# A nanobody against a helical face of a putative fructosamine 3-kinase

How do you cover a surface where greasy and charged side chains sit next to each other? That is the problem posed by this largely helical site on a putative fructosamine 3-kinase from a Synechococcus strain. Its leucines offer nonpolar contact, but burying the polar groups between them costs energy unless they find new partners.

Here is the target, which may be one domain of the protein: MAPALNRGGWRDDWGSAFLELRLRPQLEILDGLQLDSTDLNPLLLRLAEHLNEHQPRPALVHGDLWGGNAASLSDGRGSIFDPASWWADREVDLAMTRLFGGFGEAFRSAYREVIPDASGADDRVEIYNLYHLLNHANLFGGSYLIQCRASLKDLARRL

And here is our starting binder, a 124-residue nanobody: QVQLVESGGGLVQAGGSLRLSCAASERTFSLFASGWFRQAPGKEREFVAAIDSSGGRTDYADSVKGRFTISRDNNKNTISLQMNSLKPEDTAVYYCAANLLWRNPRSAEEYYHWGQGTQVTVSS

Computed backbone of the complex, before any changes:
């Protein structure tokens, strides 16, 4: 069972929560990644430690925010739909808008005018999007598995 | 870095009990699946028991099932192995191990972190 994510209970442990709730379930079932524990354990620990230093306030995120779940209405308003909501770092949603397309810099600039980027936000994008790559590799295989290996290699080099 | 320290080993008569403990140095230990392995002189290291990070999944070697119980206390960063009905063939060095993923928990190659071991000797 996933631990209850509340505003006071996980802030110092956000990276641990992300590893436990997002990355571990995908990694435990993923076939064909071809990385052993001598490579994965140090990387996953560094990922969790990196995120633990960030200490975000919990937000109720959309959880599946890509172009296919957003639209412009006829009166000019934006609409988002089909959420997979959970309590998380708000940057999780922002990171996904960079992964699969459908959102441009105008969206991200407008968002920053309401809430400025936290320190290190750009560094966390690949970490947050690793979940989506792993999940898509589990669902669809193919090029997503290649992308997972590339992302893990890049993260291992950077972290 | 996670450091694992076993304790609770010793000499015990056959039929007796011992409780082994494994203490971890890092508060992130609650993330880890953990296991106990043992090695008798001249033998390969063998799986004893494993427990996942939440305690919801456990696995036991057939030779210890029903006699040994693995448990964890994430508040104290400890894993325990209660060993009952001990036999001379349980004599070995017992090692605590940890890994972030629950994959092939019986395989020693899946565990990244290891303790130095504690001796258990069961006299007849």
């Amino acid at each position: 069972m996933a631990p209850a994510l509340n505003r006071g209970g996980w802030r110092d442990d956000w990276g641990s929560a992300f590893l436990e709730l997002r990355l571990r379930p995908q990694l435990e079932i993923l076939d064909g990644l071809q990385l052993d524990s001598t490579d994965l354990n140090p990387l996953l620990l560094r990922l969790a430690e990196h995120l633990n230093e960030h200490q975000p306030r919990p937000a109720l995120v959309h959880g599946d925010l890509w172009g296919g779940n957003a639209a412009s209405l006829s009166d000019g308003r934006g609409s988002i739909f089909d959420p997979a909501s959970w309590w998380a770092d708000r940057e999780v949603d922002l990171a996904m808008t960079r992964l699969f397309g459908g959102f441009g810099e105008a969206f991200r600039s407008a968002y920053r005018e309401v809430i400025p980027d936290a320190s290190g936000a750009d560094d966390r994008v690949e970490i947050y999007n690793l979940y989506h790559l792993l999940n898509h590799a589990n669902l669809f295989g193919g090029s997503y598995l290649i992308q997972c290996r590339a992302s893990l290699k890049d993260l291992a080099r950077r972290l | 870095q996670v450091q694992l320290v076993e304790s609770g080993g010793g000499l015990v008569q056959a039929g007796g009990s011992l409780r082994l403990s494994c203490a971890a140095s890092e508060r992130t230990f609650s993330l880890f699946a953990s296991g106990w392995f043992r090695q008798a002189p001249g033998k390969e290291r063998e799986f004893v028991a494993a427990i996942d990070s939440s305690g919801g999944r456990t696995d036991y070697a057939d030779s210890v099932k029903g006699r040994f119980t693995i448990s964890r206390d994430n508040n104290k960063n400890t894993i325990s192995l209660q060993m009952n009905s001990l036999k001379p063939e349980d004599t070995a060095v017992y090692y605590c191990a940890a890994n972030l993923l629950w994959r092939n928990p019986r395989s020693a190659e899946e565990y990244y972190h290891w303790g130095q071991g504690t001796q258990v000797t069961v006299s007849s």

Numbering runs sequentially along each chain, with no antibody scheme. All the structures and binding effects we discuss come from prediction, and none from laboratory measurement.

At the outset, the binder's CDR3 loop lays L100 and L101 against the target's leucines, with N99 and Y112 beside target N41. CDR1 contributes L31 and F32, and binder R27 and R57 form salt bridges with target D13 and E28, respectively. We compare each mutant with the best design so far, which we call the baseline.

## 1. R57K/L100N/L101V

This mutant, with R57->K in CDR2 and L100->N/L101->V in CDR3, is predicted to bind far worse. It has no reliable pose, so we reason from what it gives up. Binder L100 lies against target L19, N41, L44 and L45, and binder L101 against target R24, L27, E28 and L44. Asparagine is polar and valine is short, so both could weaken this nonpolar cover, while lysine keeps the charge that pairs with target E28. We cannot separate the three effects, and the baseline stays.

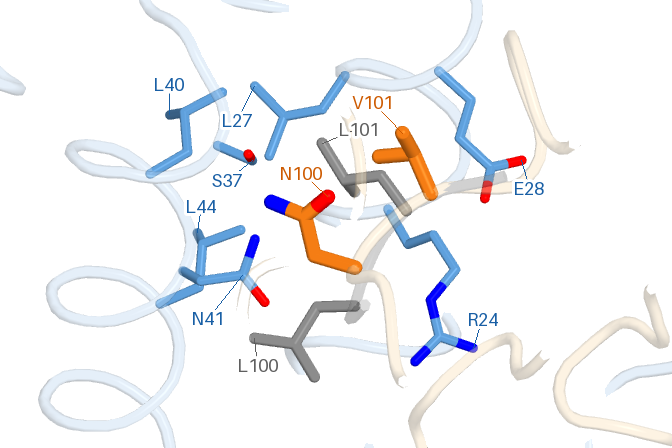
Binder L100->N/L101->V laid onto the baseline pose near target R24, L27, N41 and L44, with old side chains in gray, new ones in orange and target residues in blue. The close-ups each come from a single predicted structure, whose polar contacts are dashed; the text follows the consensus of the predictions, so the two can differ.

## 2. F32A/R57L/Y112P

With F32->A/R57->L/Y112->P, the modelled interface deteriorates severely, and no placement of the binder is trustworthy. Each of the three CDRs gives something up. Alanine removes the ring that rests on target L45, and leucine cannot form the salt bridge to target E28. Proline replaces a tyrosine that covers target T38, N41 and P42, and it also constrains the backbone. Any of these could be responsible, and we keep none.

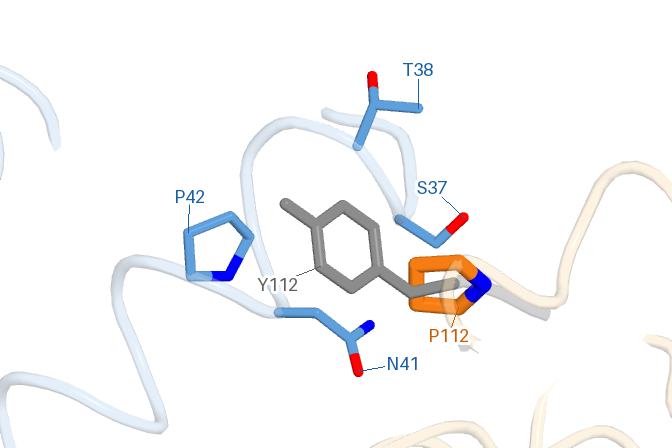
Binder Y112->P laid onto the baseline pose beside target S37, T38, N41 and P42.

## 3. L100I/L101F

Next comes L100->I/L101->F, a poorer predicted binder, again without a dependable pose. Both CDR3 side chains stay hydrophobic, but isoleucine branches closer to the backbone and phenylalanine is larger and flatter. Perhaps the pair fits awkwardly around target L44, which both original leucines touch. We have no new contacts to check that against, and the starting design remains the baseline.

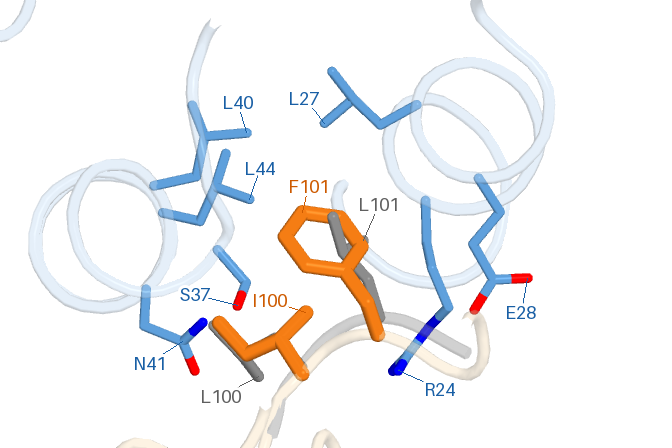
Binder L100->I/L101->F with target R24, L27, E28, N41 and L44.

## 4. N99D/L100I

The combination N99->D/L100->I is predicted to bind better. Binder D99 keeps asparagine's hydrogen bond to target N41 and adds one to target S37, plausibly because a carboxylate is a strong acceptor. Binder I100 reproduces leucine's contacts, including the backbone hydrogen bonds to target R24 and N41, and binder Y112 now also reaches target S37.

The new hydrogen bond makes aspartate a tempting explanation, but neither mutation is tested alone. Both go into the new baseline.

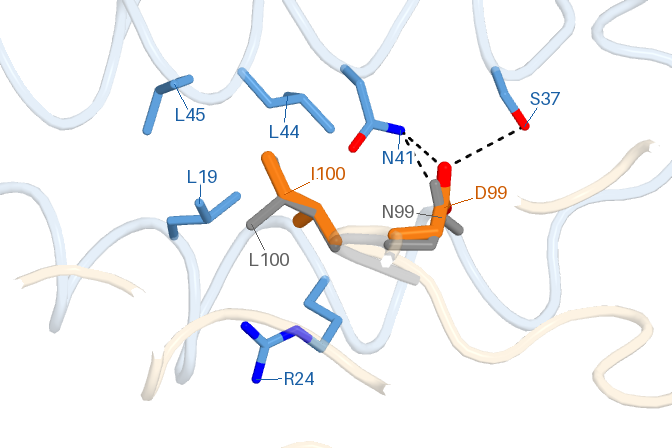
Binder N99->D/L100->I among target L19, R24, S37, N41, L44 and L45.

## 5. L31P/Y112S

For L31->P/Y112->S, the modelled interaction gets much weaker. In CDR1, proline keeps the backbone hydrogen bond to target R24 but loses leucine's contact with target S16 and L19. In CDR3, serine exchanges tyrosine's broad cover of target S37, T38, N41 and P42 for a hydrogen bond to target D39.

Binder D99 also ends up near the like-charged target D39, and both D99 and the backbone of binder E110 lose their bonds to target S37. The new hydrogen bond seems poor compensation for all this, so the baseline holds.

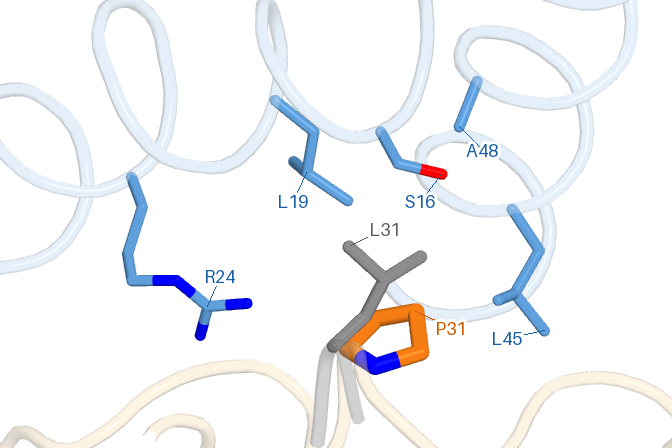
Binder L31->P next to target S16, L19, R24, L45 and A48.

## 6. S34V

The single mutation S34->V leaves predicted binding essentially unchanged. Neither serine nor valine at this CDR1 position makes a lasting contact with the target, so the extra nonpolar surface presumably has nothing there to engage. We retain serine.

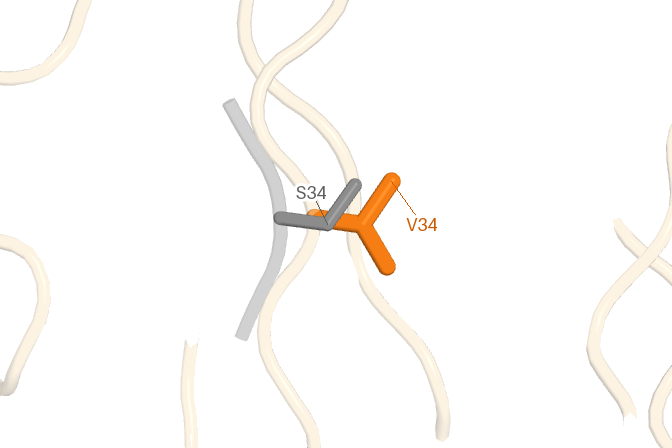
Binder S34->V, with no target residue near enough to be drawn.

## 7. L31N/L101H/R103D

Taken together, L31->N/L101->H/R103->D is computed to be highly unfavorable, and the pose becomes uncertain. Two leucines turn more polar, one in CDR1 facing target S16 and L19, the other in CDR3 facing target L27 and L44. Meanwhile, binder R103, which lies against target E28, becomes an acid that could repel it. Lost packing and charge repulsion are both reasonable explanations, and all three mutations are dropped.

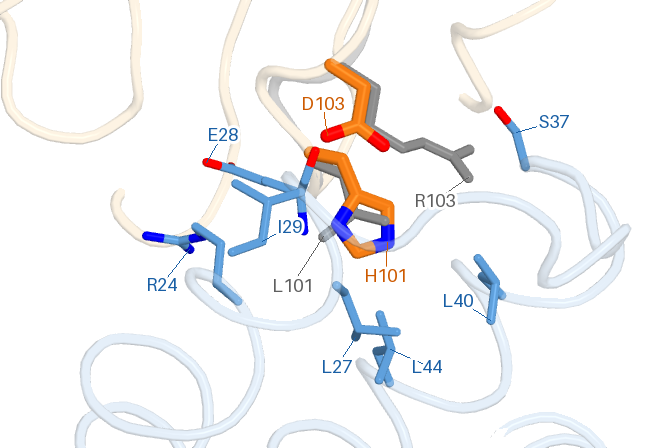
Binder L101->H/R103->D laid onto the baseline pose near target R24, L27, E28 and L44.

## 8. I100N

On its own, I100->N makes a far poorer predicted binder, with no credible pose. Here we can assign the effect to one position. Asparagine could in principle make the same backbone hydrogen bonds to target R24 and N41, but it brings an amide to a surface lined by target L19, L44 and L45. We infer that this spot needs a nonpolar side chain, which could also account for the first mutant. Isoleucine stays.

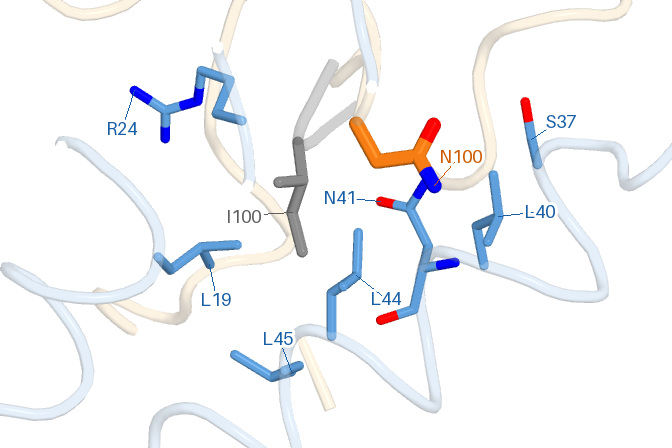
Binder I100->N laid onto the baseline pose among target L19, R24, N41, L44 and L45.

## 9. I100F/L101I

When we make I100->F/L101->I, the modelled interface deteriorates. Binder F100 still touches target L19 and L44, but trades its packing on target N41 and L45 for R24 and L27, and loses the backbone bond to R24. Binder I101 retains only target L27 and E28.

Elsewhere, binder V2 reaches target L45, and binder R103 swaps its packing on target E28 for a hydrogen bond to the backbone of target L27. Binder D99 and E110 both let go of target S37. The ring may be crowding its neighbor and shifting the loop, though the two mutations are not separated. The baseline is unchanged.

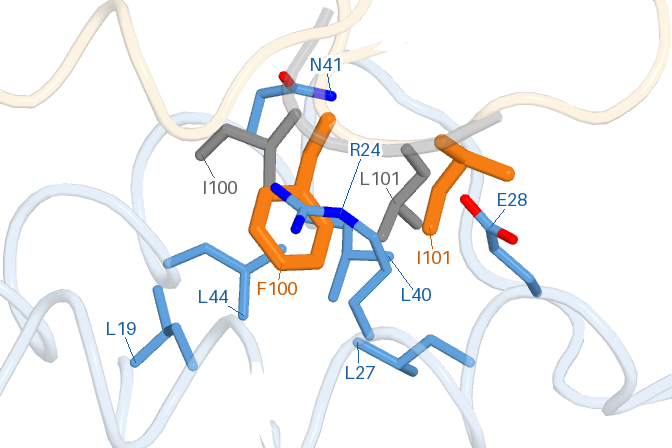
Binder I100->F/L101->I with target L19, R24, L27, E28, N41 and L44.

## 10. L101F/N104G/E110K

This CDR3 mutant, L101->F/N104->G/E110->K, is predicted to bind better. Binder F101 preserves leucine's contacts and extends to target S37 and L40. Position 104 has no steady contact before or after, and binder K110 only grazes target T38, where glutamate had a backbone bond to target S37.

There are other losses: binder R57's salt bridge to target E28, D99's bond to target S37 and I100's contact with target L19. The wider ring may outweigh them, or lysine may suit this acidic neighborhood, but we cannot yet tell. Notice that I100 with F101 also appears in mutant 3, so the surrounding sequence seems to matter. All three mutations join the baseline.

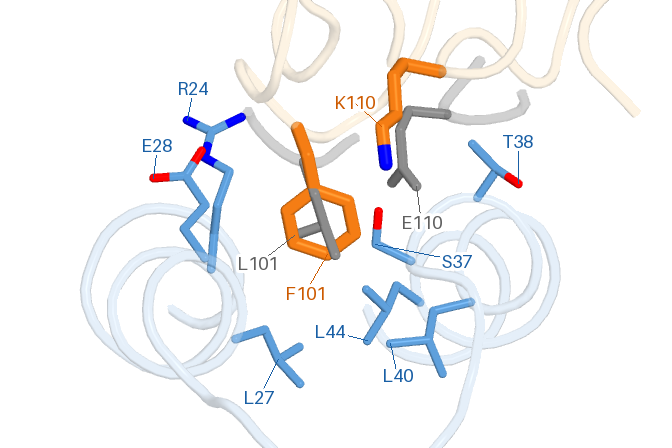
Binder L101->F/E110->K near target R24, L27, E28, S37, T38, L40 and L44.

## 11. F101L/G104D

With F101->L/G104->D, the modelled interaction is about as strong as before. Binder L101 gives up target S37 and L40, while binder R57 regains target E28 and binder I100 regains target L19. Position 104 still has no steady partner.

So the ring does not look essential to the previous gain. Both designs carry K110 and lack N104, which points toward those changes without isolating either. The baseline keeps F101 and G104.

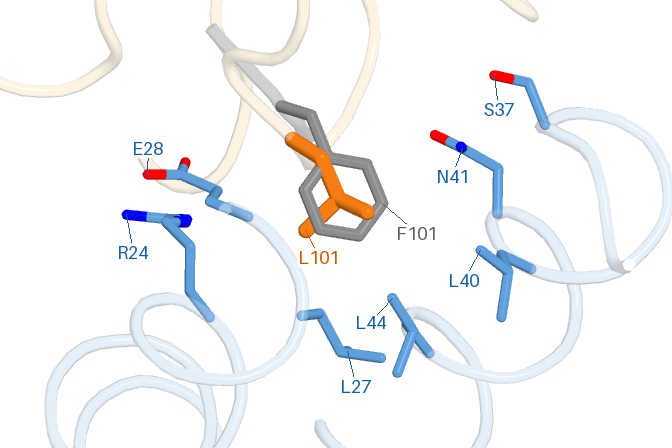
Binder F101->L beside target R24, L27, E28, S37, L40 and L44.

## 12. F32L

Back in CDR1, F32->L is computed to be favorable. Leucine rests on target L45, just as phenylalanine does, and the differences appear nearby. Binder I100 gains packing against target R24 and L45, and binder H113 forms a hydrogen bond to target N41. The smaller side chain may let CDR3 settle closer to the helix. This time the credit belongs to one mutation, and we carry L32 forward.

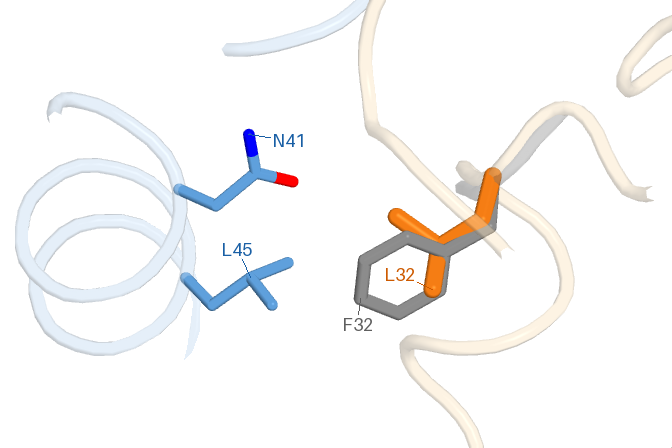
Binder F32->L next to target N41 and L45.

## 13. L31F

One position earlier, L31->F gives a poorer predicted binder. Phenylalanine keeps leucine's contact with target S16 and the backbone bond to target R24, but finds no new partner, and binder H113 loses its bond to target N41. The extra bulk may disturb the seating of the binder, although the local contacts say little about how. We keep leucine.

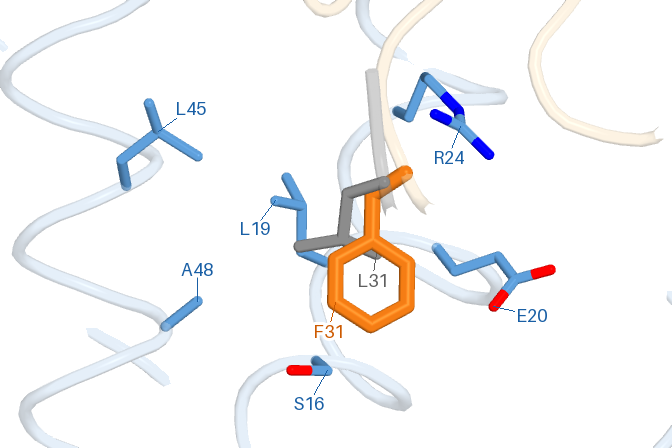
Binder L31->F near target S16, L19, E20, R24 and L45.

## 14. L31Y

The mutant L31->Y is predicted to bind worse. Tyrosine retains leucine's interactions, adds packing on target L19, L45 and A48, and hydrogen-bonds to target E49 and N52. Even the close approach of binder E26 to the like-charged target E49 disappears.

Yet binder I100 loses its packing on target R24, and binder H113 again loses target N41. Both aromatic residues at position 31 break that bond, suggesting that a ring here compromises the fit of CDR3 however many contacts it collects. The baseline retains L31.

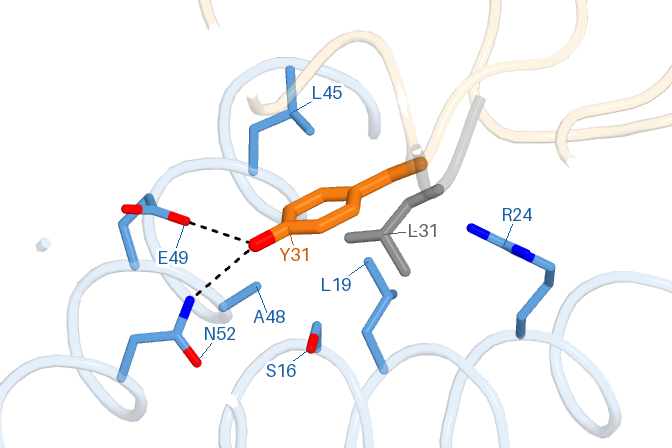
Binder L31->Y among target S16, L19, R24, L45, A48, E49 and N52.

## 15. D99S

With D99->S, the modelled interaction weakens drastically, and the binder has no well-defined pose. This CDR3 aspartate hydrogen-bonds to target N41, as the original asparagine does. Serine can form hydrogen bonds too, but it may be too short to make this one. Since neutral asparagine supports a pose in the starting design, reach and geometry seem a likelier explanation than charge alone. Aspartate stays.

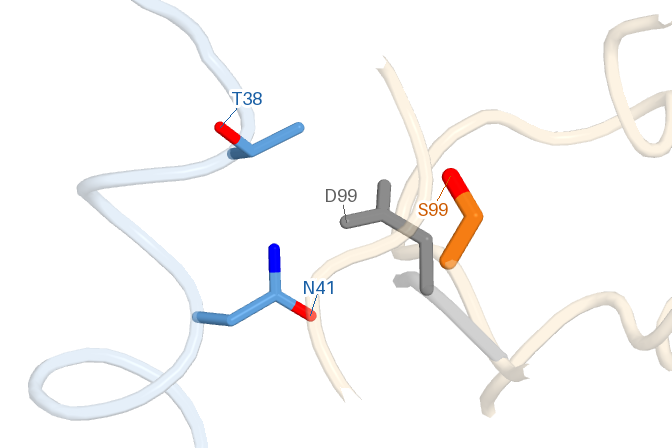
Binder D99->S laid onto the baseline pose beside target T38 and N41.

## What this target asks of a binder

The best design overall is mutant 12, carrying F32->L/N99->D/L100->I/L101->F/N104->G/E110->K. It is predicted to bind far better than the starting nanobody, and its interface is modelled with confidence.

Its sequence is: QVQLVESGGGLVQAGGSLRLSCAASERTFSLLASGWFRQAPGKEREFVAAIDSSGGRTDYADSVKGRFTISRDNNKNTISLQMNSLKPEDTAVYYCAADIFWRGPRSAEKYYHWGQGTQVTVSS

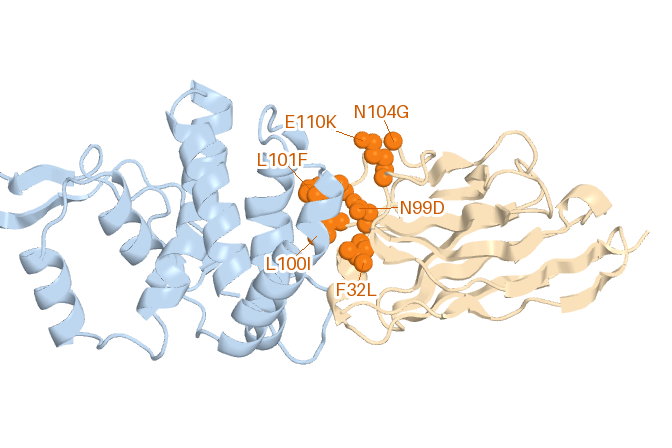
The whole final complex, with the target in pale blue, the binder in pale orange and the side chains that differ from the start as orange spheres.

The predictions favor a nonpolar core in CDR3. That means isoleucine or leucine at binder position 100, against target L44 and L45, with backbone bonds to target R24 and N41. Beside it, phenylalanine or leucine at 101 covers target L27 and L44. Around this core, aspartate at binder position 99 and histidine at 113 hydrogen-bond to target N41, while binder Y112 covers target T38, N41 and P42.

In CDR1, the predictions favor leucine over aromatic rings at both 31 and 32, facing target S16 and L45, respectively. At the edges, binder R27 pairs with target D13, and binder R103 engages target E28 and the backbone of target L27. Binder K110 accompanies a predicted gain but is never isolated, and the R57 salt bridge appears dispensable.

The clearest things to avoid are asparagine at 100, serine at 99 and an aromatic ring at 31. Replacing Y112, putting an acid at 103 and placing phenylalanine at 100 also fare poorly in the predictions, though only in combination with other mutations. Above all, the models favor side chains that preserve the fit of CDR3 around target R24, N41 and the neighboring leucines, even over those that add contacts elsewhere.